Interface edits in a minibinder against a PilX domain protein

The target is a PilX N-terminal domain-containing protein from a Deltaproteobacteria bacterium, annotated for type 4 fimbrial biogenesis. Its site combines a helix with neighbouring strands and loops.

Target sequence: MTAIGLLSIVLLGTAVGADRATRFTEYSKTAATALTLVQDESEQLMAAAAGSAALAAGAHGDASNPITSTGAAGGTYTRTWTVTSNSPTAGLLSINVQVAWNLYGSDYNVNQVVIRCTSAC

Starting 92-residue binder: LNHILIETIKEIKELRGKSPKEIRITLKKIKATIKKNAGEPADKGIINEVMQELVKLYLIIEERKREGKEDPEELEEVLRLIKEIGDILMDL

This is the structural model for those sequences.
Amino acid sequence: MTAIGLLSIVLLGTAVGADRATRFTEYSKTAATALTLVQDESEQLMAAAAGSAALAAGAHGDASNPITSTGAAGGTYTRTWTVTSNSPTAGLLSINVQVAWNLYGSDYNVNQVVIRCTSAC
Amino acid sequence: LNHILIETIKEIKELRGKSPKEIRITLKKIKATIKKNAGEPADKGIINEVMQELVKLYLIIEERKREGKEDPEELEEVLRLIKEIGDILMDL
Repeated sequence: MTAIGLLSIVLLGTAVGADRATRFTEYSKTAATALTLVQDESEQLMAAAAGSAALAAGAHGDASNPITSTGAAGGTYTRTWTVTSNSPTAGLLSINVQVAWNLYGSDYNVNQVVIRCTSAC
Repeated sequence: LNHILIETIKEIKELRGKSPKEIRITLKKIKATIKKNAGEPADKGIINEVMQELVKLYLIIEERKREGKEDPEELEEVLRLIKEIGDILMDL
């Protein structure tokens, strides 16, 4: 279910002209985008075939970083993930997906940890 | 302040399924507590975690508003409180 991701895209499109602008409103737009990007990568990694290069232990990142809100090159978000094998226990992968961005001179990030079987459960 | 913010993270997570009245009451309490203690130092990582949980709640409340099953004015007041708390956090 990706309702949070779809909701974030719709929210960004509808909120821009209607709300009184605040610093938190701008943070919310960028954080919602970042959460969508995190969720998109998490879903791809959960669905990836066992043995895929993206699931190898260690650090990974989008080839096109920095990416746009849709994952294309030329944006402002940096998406990375770290795969830890045999975590939390043997036979599992622990994957921490992060998206980082800069807003008003400050660095922000969101993270999501997902756990899947290394192969078939 | 950090202790208060850590507890706030837990409280916000628990609000996701509650009625607009319950959410509003809790958010008013959270707002008042954070304002009262705003002069104390706070860890930026914890502040950011609270802000992230507020964004998640905001998105859930916006979806509830689109579903049309609840009073839209009550949900709008919840959204306003979320934004007010967020602005306070941005200034910490």

The binder's third and fourth helices face target Phe24 and Tyr27, the helix start at Thr22 and Arg23, and a strand around Asn109. All structures and binding effects here are model predictions, not experimental findings. Each trial edits the reference, the best binder so far.

1. Binder Leu54 to Arg, Leu59 to Phe and Asp87 to Pro come first. The leucines touch target Phe24 and Leu7 respectively, while Asp87 hydrogen-bonds to target Thr22 and the Phe24 backbone. The predicted effect is strongly negative, and no reliable complex emerges. Proline cannot replace those bonds and may distort the helix, though arginine beside an aromatic ring could also contribute.

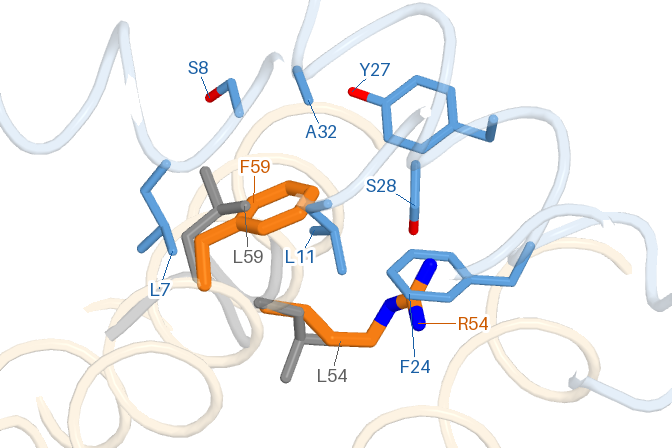
Leu59 to Phe and Leu54 to Arg, overlaid on the reference pose near target Leu7 and Phe24, with old side chains gray, new ones orange and target residues blue. These views use one predicted model apiece and draw its polar contacts as dashes; the text counts only contacts that most of the models share.

2. The edits are Lys44 to Arg, Tyr58 to Trp and Leu59 to Thr. The old residues respectively graze target Ser106, contact Leu11 and contact Leu7. The variant ranks about level, so the reference stays. Trp58 meets target Phe24, Thr25 and Ser28, Arg44 brushes Tyr108, and Thr59 makes no lasting contact. The Leu7 and Leu11 contacts appear replaceable.

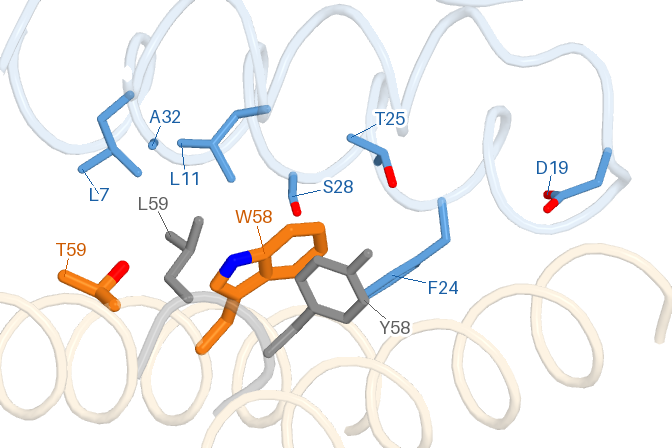
Tyr58 to Trp and Leu59 to Thr, with target Leu7, Leu11, Phe24 and Ser28.

3. Tyr58 to Lys alters the residue against target Leu11, while Ile60 to Val and Glu62 to Lys alter positions without steady target contact. The set is predicted to be advantageous and becomes the reference. Lys58 lies against target Ser28 and hydrogen-bonds to it. Binder Leu59 now reaches target Ala32, and binder Lys83 bonds to the Ala21 backbone. A polar partner plausibly suits serine's hydroxyl, although no edit is isolated.

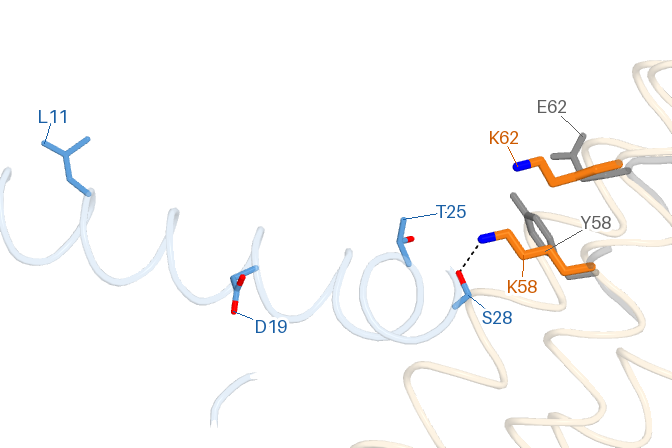
Tyr58 to Lys and Glu62 to Lys, with target Leu11, Thr25 and Ser28.

4. Next come Val55 to Met, Lys83 to Phe and Asp87 to Gln. Val55 touches target Phe24, Tyr27, Ser28, Ala31 and Ala32, while Lys83 and Asp87 bond to the Ala21 and Phe24 backbones respectively. The variant ranks lower. Met55 keeps only Tyr27 and Ser28, Phe83 meets Ala21 and Phe24, and Gln87 shifts toward Arg20 and Ala21. Binder Met51 and Leu54 both lose target Phe24, and uncovering that ring may explain the decline.

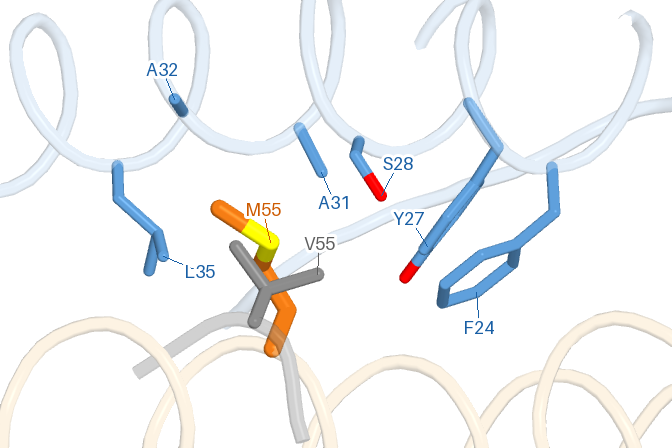
Val55 to Met, with target Phe24, Tyr27, Ser28, Ala31 and Ala32.

5. Val55 to Phe and Lys83 to Glu revisit the residues facing the target helix and the Ala21 backbone. The pair is predicted to be tolerated, without displacing the reference. Phe55 covers target Tyr27, Ser28, Ala31 and Ala32, and Glu83 hydrogen-bonds to Thr25. Binder Met90 gains target Tyr104 as Leu59 loses Ala32. The small alanines apparently leave room for a ring.

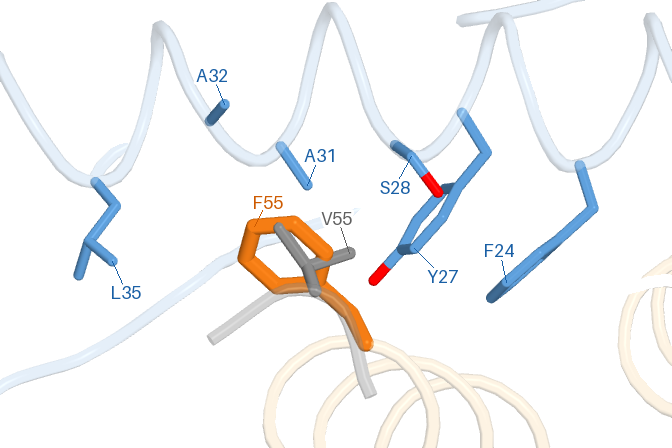
Val55 to Phe, with target Tyr27, Ser28, Ala31 and Ala32.

6. This trial combines Asn48 to Leu, Lys56 to Leu and Gly86 to Ala. Asn48 skims target Tyr27 and Tyr108, Lys56 rests against Leu35, and Gly86 just reaches Phe24. The combination is predicted to be very harmful, and the model cannot place the binder with confidence. Even a methyl group at 86 might crowd Phe24, but either leucine could be responsible.

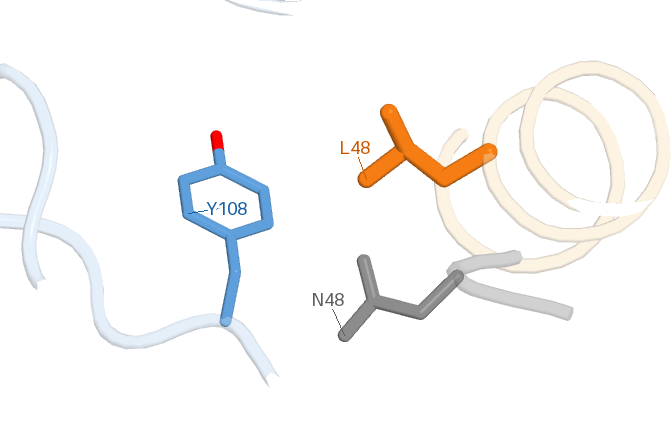
Asn48 to Leu beside target Tyr108.

7. Met51 to Tyr, Ile82 to Val and Gly86 to Leu all affect neighbours of target Phe24, with Met51 also touching Tyr27. The variant ranks far lower and has no dependable bound arrangement. Adding bulk at 51 and 86 while trimming 82 may spoil the hollow that receives Phe24.

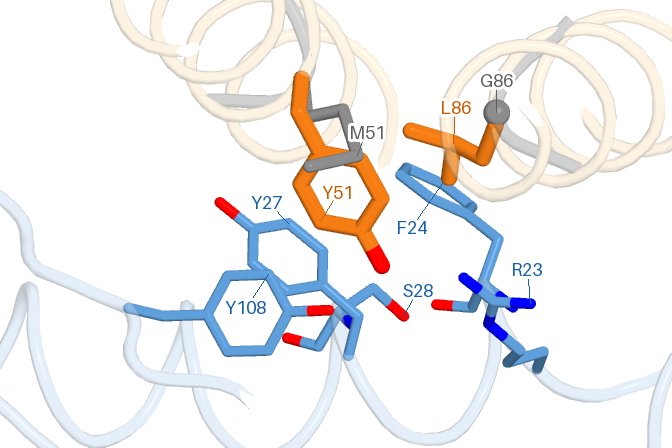
Met51 to Tyr and Gly86 to Leu, overlaid on the reference pose near target Phe24 and Tyr27.

8. The edits are Val55 to Ala, Lys58 to Leu and Gly86 to Asn. Val55 spans the target helix face, Lys58 bonds to Ser28, and Gly86 grazes Phe24. The predicted effect is sharply negative, leaving the binder's placement uncertain. Alanine offers less surface, leucine cannot hydrogen-bond through its side chain, and asparagine fills space that glycine leaves open. Any of these could matter.

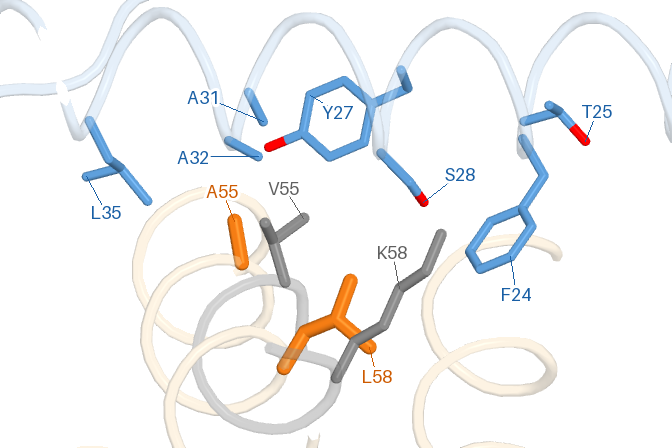
Val55 to Ala and Lys58 to Leu, with target Phe24, Tyr27 and Ser28.

9. Gln52 to Lys joins Val55 to Phe and Lys83 to Ala. Gln52 bonds to the target Asn109 backbone and touches Val110, Val55 faces the helix, and Lys83 bonds to the Ala21 backbone. The predicted effect is positive, and these edits are carried forward. Lys52 hydrogen-bonds to target Asn109 and Asn111, Phe55 sits as in trial 5, and Ala83 meets Thr22 and Phe24. Binder Asn48 and Asp87 gain bonds to the target Asn109 and Arg23 backbones respectively. Since Phe55 previously came without a gain, lysine's fit to the asparagine oxygens or alanine's compactness may be the difference.

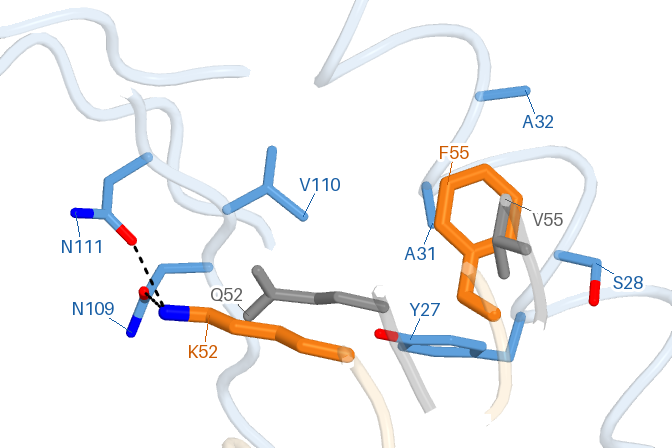
Val55 to Phe and Gln52 to Lys, with target Tyr27, Ala31, Asn109 and Asn111.

10. Leu1 to Pro and Leu89 to Val change a terminal loop residue and a fourth-helix residue, neither in steady contact with the target. The variant ranks higher and becomes the reference. Neither new side chain engages the target, and binder Lys52 lies less closely against target Asn109 while keeping its hydrogen bonds. The contacts do not explain this gain.

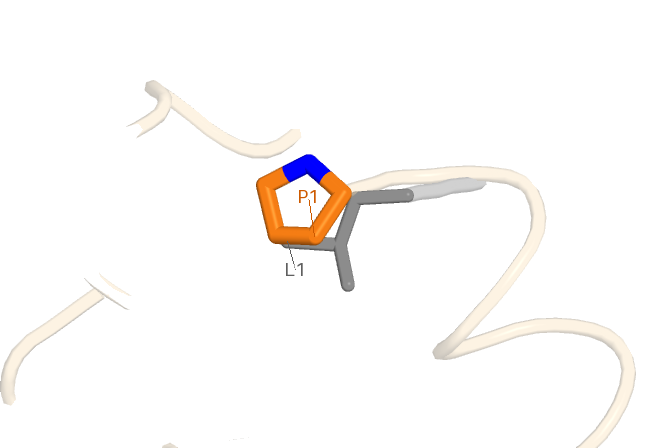
Leu1 to Pro, with no target residue near enough to draw.

11. Asn48 to Tyr, Asp87 to Thr and Met90 to Asp are tried together. Asn48 bonds to the target Asn109 backbone, Asp87 to the Arg23 and Phe24 backbones, and Met90 lies against Arg23, Tyr27 and Tyr104. The set is predicted to be severely damaging, with no trustworthy complex. Aspartate probably suits the aromatic surroundings of 90 poorly, and both backbone-binding side chains change too.

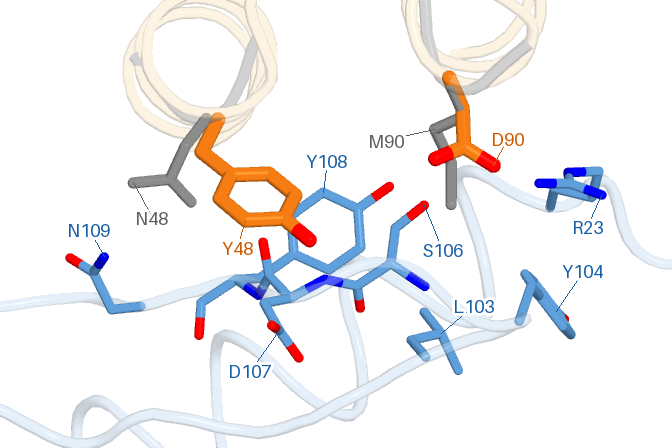
Met90 to Asp and Asn48 to Tyr, overlaid on the reference pose near target Arg23, Tyr104 and Asn109.

12. Leu54 to Tyr and Gly86 to Ile alter neighbours of target Phe24, while Met90 to Leu alters the contact with Arg23, Tyr27 and Tyr104. The variant ranks much lower. Tyr54 and Ile86 both touch Phe24, but Leu90 keeps only Arg23. Binder Ala83 loses Phe24, and Asp87 loses its bonds to the target backbone. Extra bulk may push the fourth helix out of position.

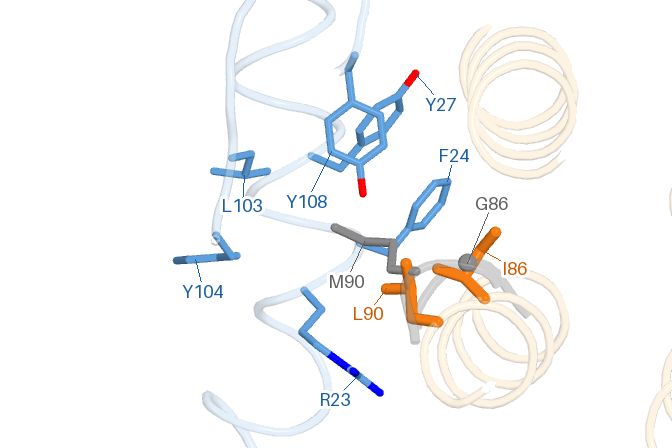
Met90 to Leu and Gly86 to Ile, with target Arg23, Phe24, Tyr27 and Tyr104.

13. Phe55 to Leu shrinks the side chain over target Tyr27, Ser28, Ala31 and Ala32, and Asp87 to Glu lengthens the one bonded to the Arg23 and Phe24 backbones. The pair is predicted to be harmless, and the reference stands. Leu55 retains only Ser28, while Glu87 preserves the backbone bonds and adds a salt bridge to target Arg23. A carboxylate suits the exposed amide groups at a helix start, and the added bridge may offset the lost packing.

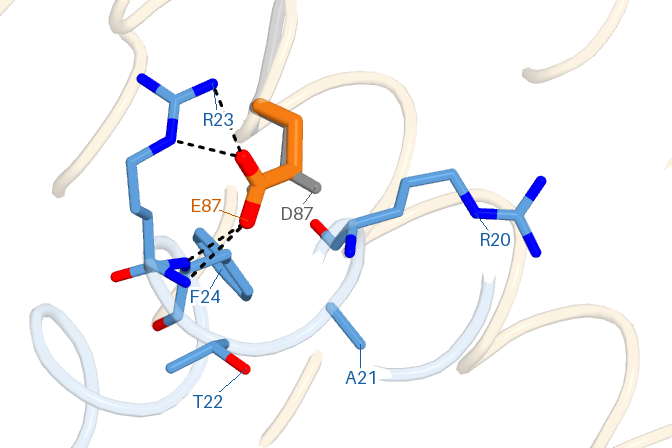
Asp87 to Glu, with target Arg20, Arg23 and Phe24.

14. The edits are Asn48 to Ser, Ala83 to Val and Asp87 to Gln. Asn48 bonds to the target Asn109 backbone, Ala83 touches Phe24, and Asp87 bonds to the helix start. The predicted effect is negative. Ser48 bonds to the target Asp107 backbone instead, Val83 keeps Phe24, and Gln87 touches Ala21 and Arg23 without the backbone bonds. Binder Leu54 also loses Phe24. As in trial 4, a neutral amide seems a poor substitute for the acid, though it is never tested alone.

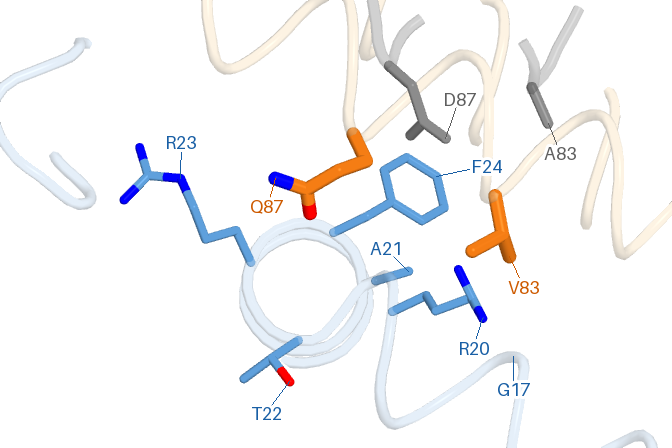
Asp87 to Gln and Ala83 to Val, with target Ala21, Arg23 and Phe24.

15. Leu54 to Tyr and Ala83 to Val enlarge residues touching target Phe24, while Met90 to Leu replaces the partner of Arg23, Tyr27 and Tyr104. The combination is predicted to be highly harmful. Tyr54 and Val83 still meet Phe24, while Leu90 contacts Arg23, Phe24 and Tyr108, losing Tyr27 and Tyr104. Gly86 is intact here, so Tyr54 and Leu90, shared with trial 12, come under suspicion. Branched leucine may lack methionine's reach.

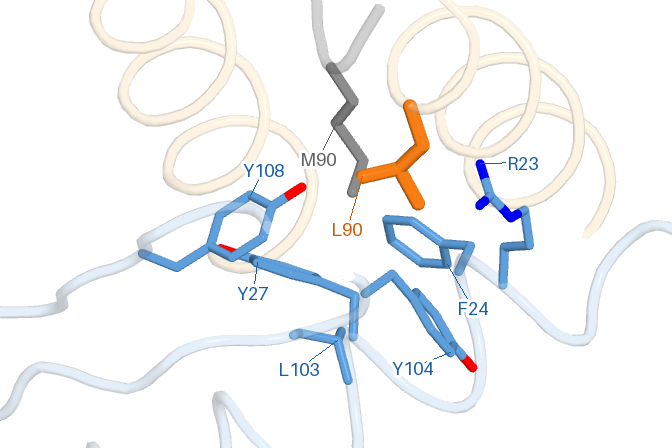
Met90 to Leu, with target Arg23, Tyr27, Tyr104 and Tyr108.

16. Asn48 to Gly and Lys52 to Ile replace the side chains bonded to the target strand at Asn109 and Asn111. The variant ranks lower. Gly48 only brushes target Tyr27, while Ile52 touches Val110 and bonds to Tyr27 through its own backbone. Binder Phe55 loses Tyr27. Nonpolar contact apparently fails to replace the strand hydrogen bonds.

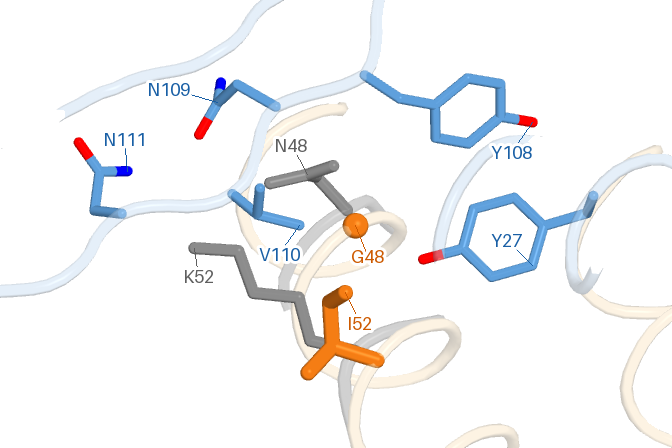
Lys52 to Ile and Asn48 to Gly, with target Tyr27, Asn109, Val110 and Asn111.

The best design is the reference from trial 10, carrying the edits of trials 3, 9 and 10. It ranks far above the start, with a confidently predicted interface.

Final sequence: PNHILIETIKEIKELRGKSPKEIRITLKKIKATIKKNAGEPADKGIINEVMKELFKLKLVIKERKREGKEDPEELEEVLRLIAEIGDIVMDL

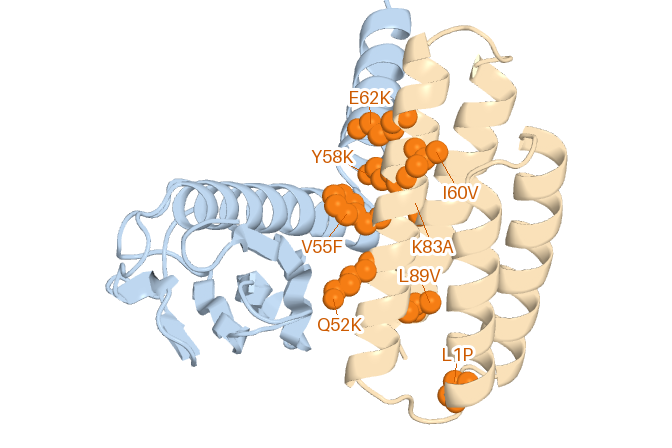
The final complex, with the target pale blue, the binder pale orange and side chains differing from the start as orange spheres.

The predictions favor a snug nonpolar seat for target Phe24, built from binder Met51, Leu54, Ile82 and Ala83, with Gly86 leaving room. Against the target helix they favor Phe55, though valine and leucine also appear workable, and Met90 reaching toward Tyr27 and Tyr104. Around this core they favor hydrogen-bonding side chains: Asn48 and Lys52 for the target strand, Lys58 for Ser28, and Asp or Glu at 87 for the helix start, with binder Asp91 pairing with target Arg23. They disfavor bulk at 54 or 86, replacing Met90 or Asn48, and losing the acid at 87. Because these edits come in groups, each single-position preference remains an inference.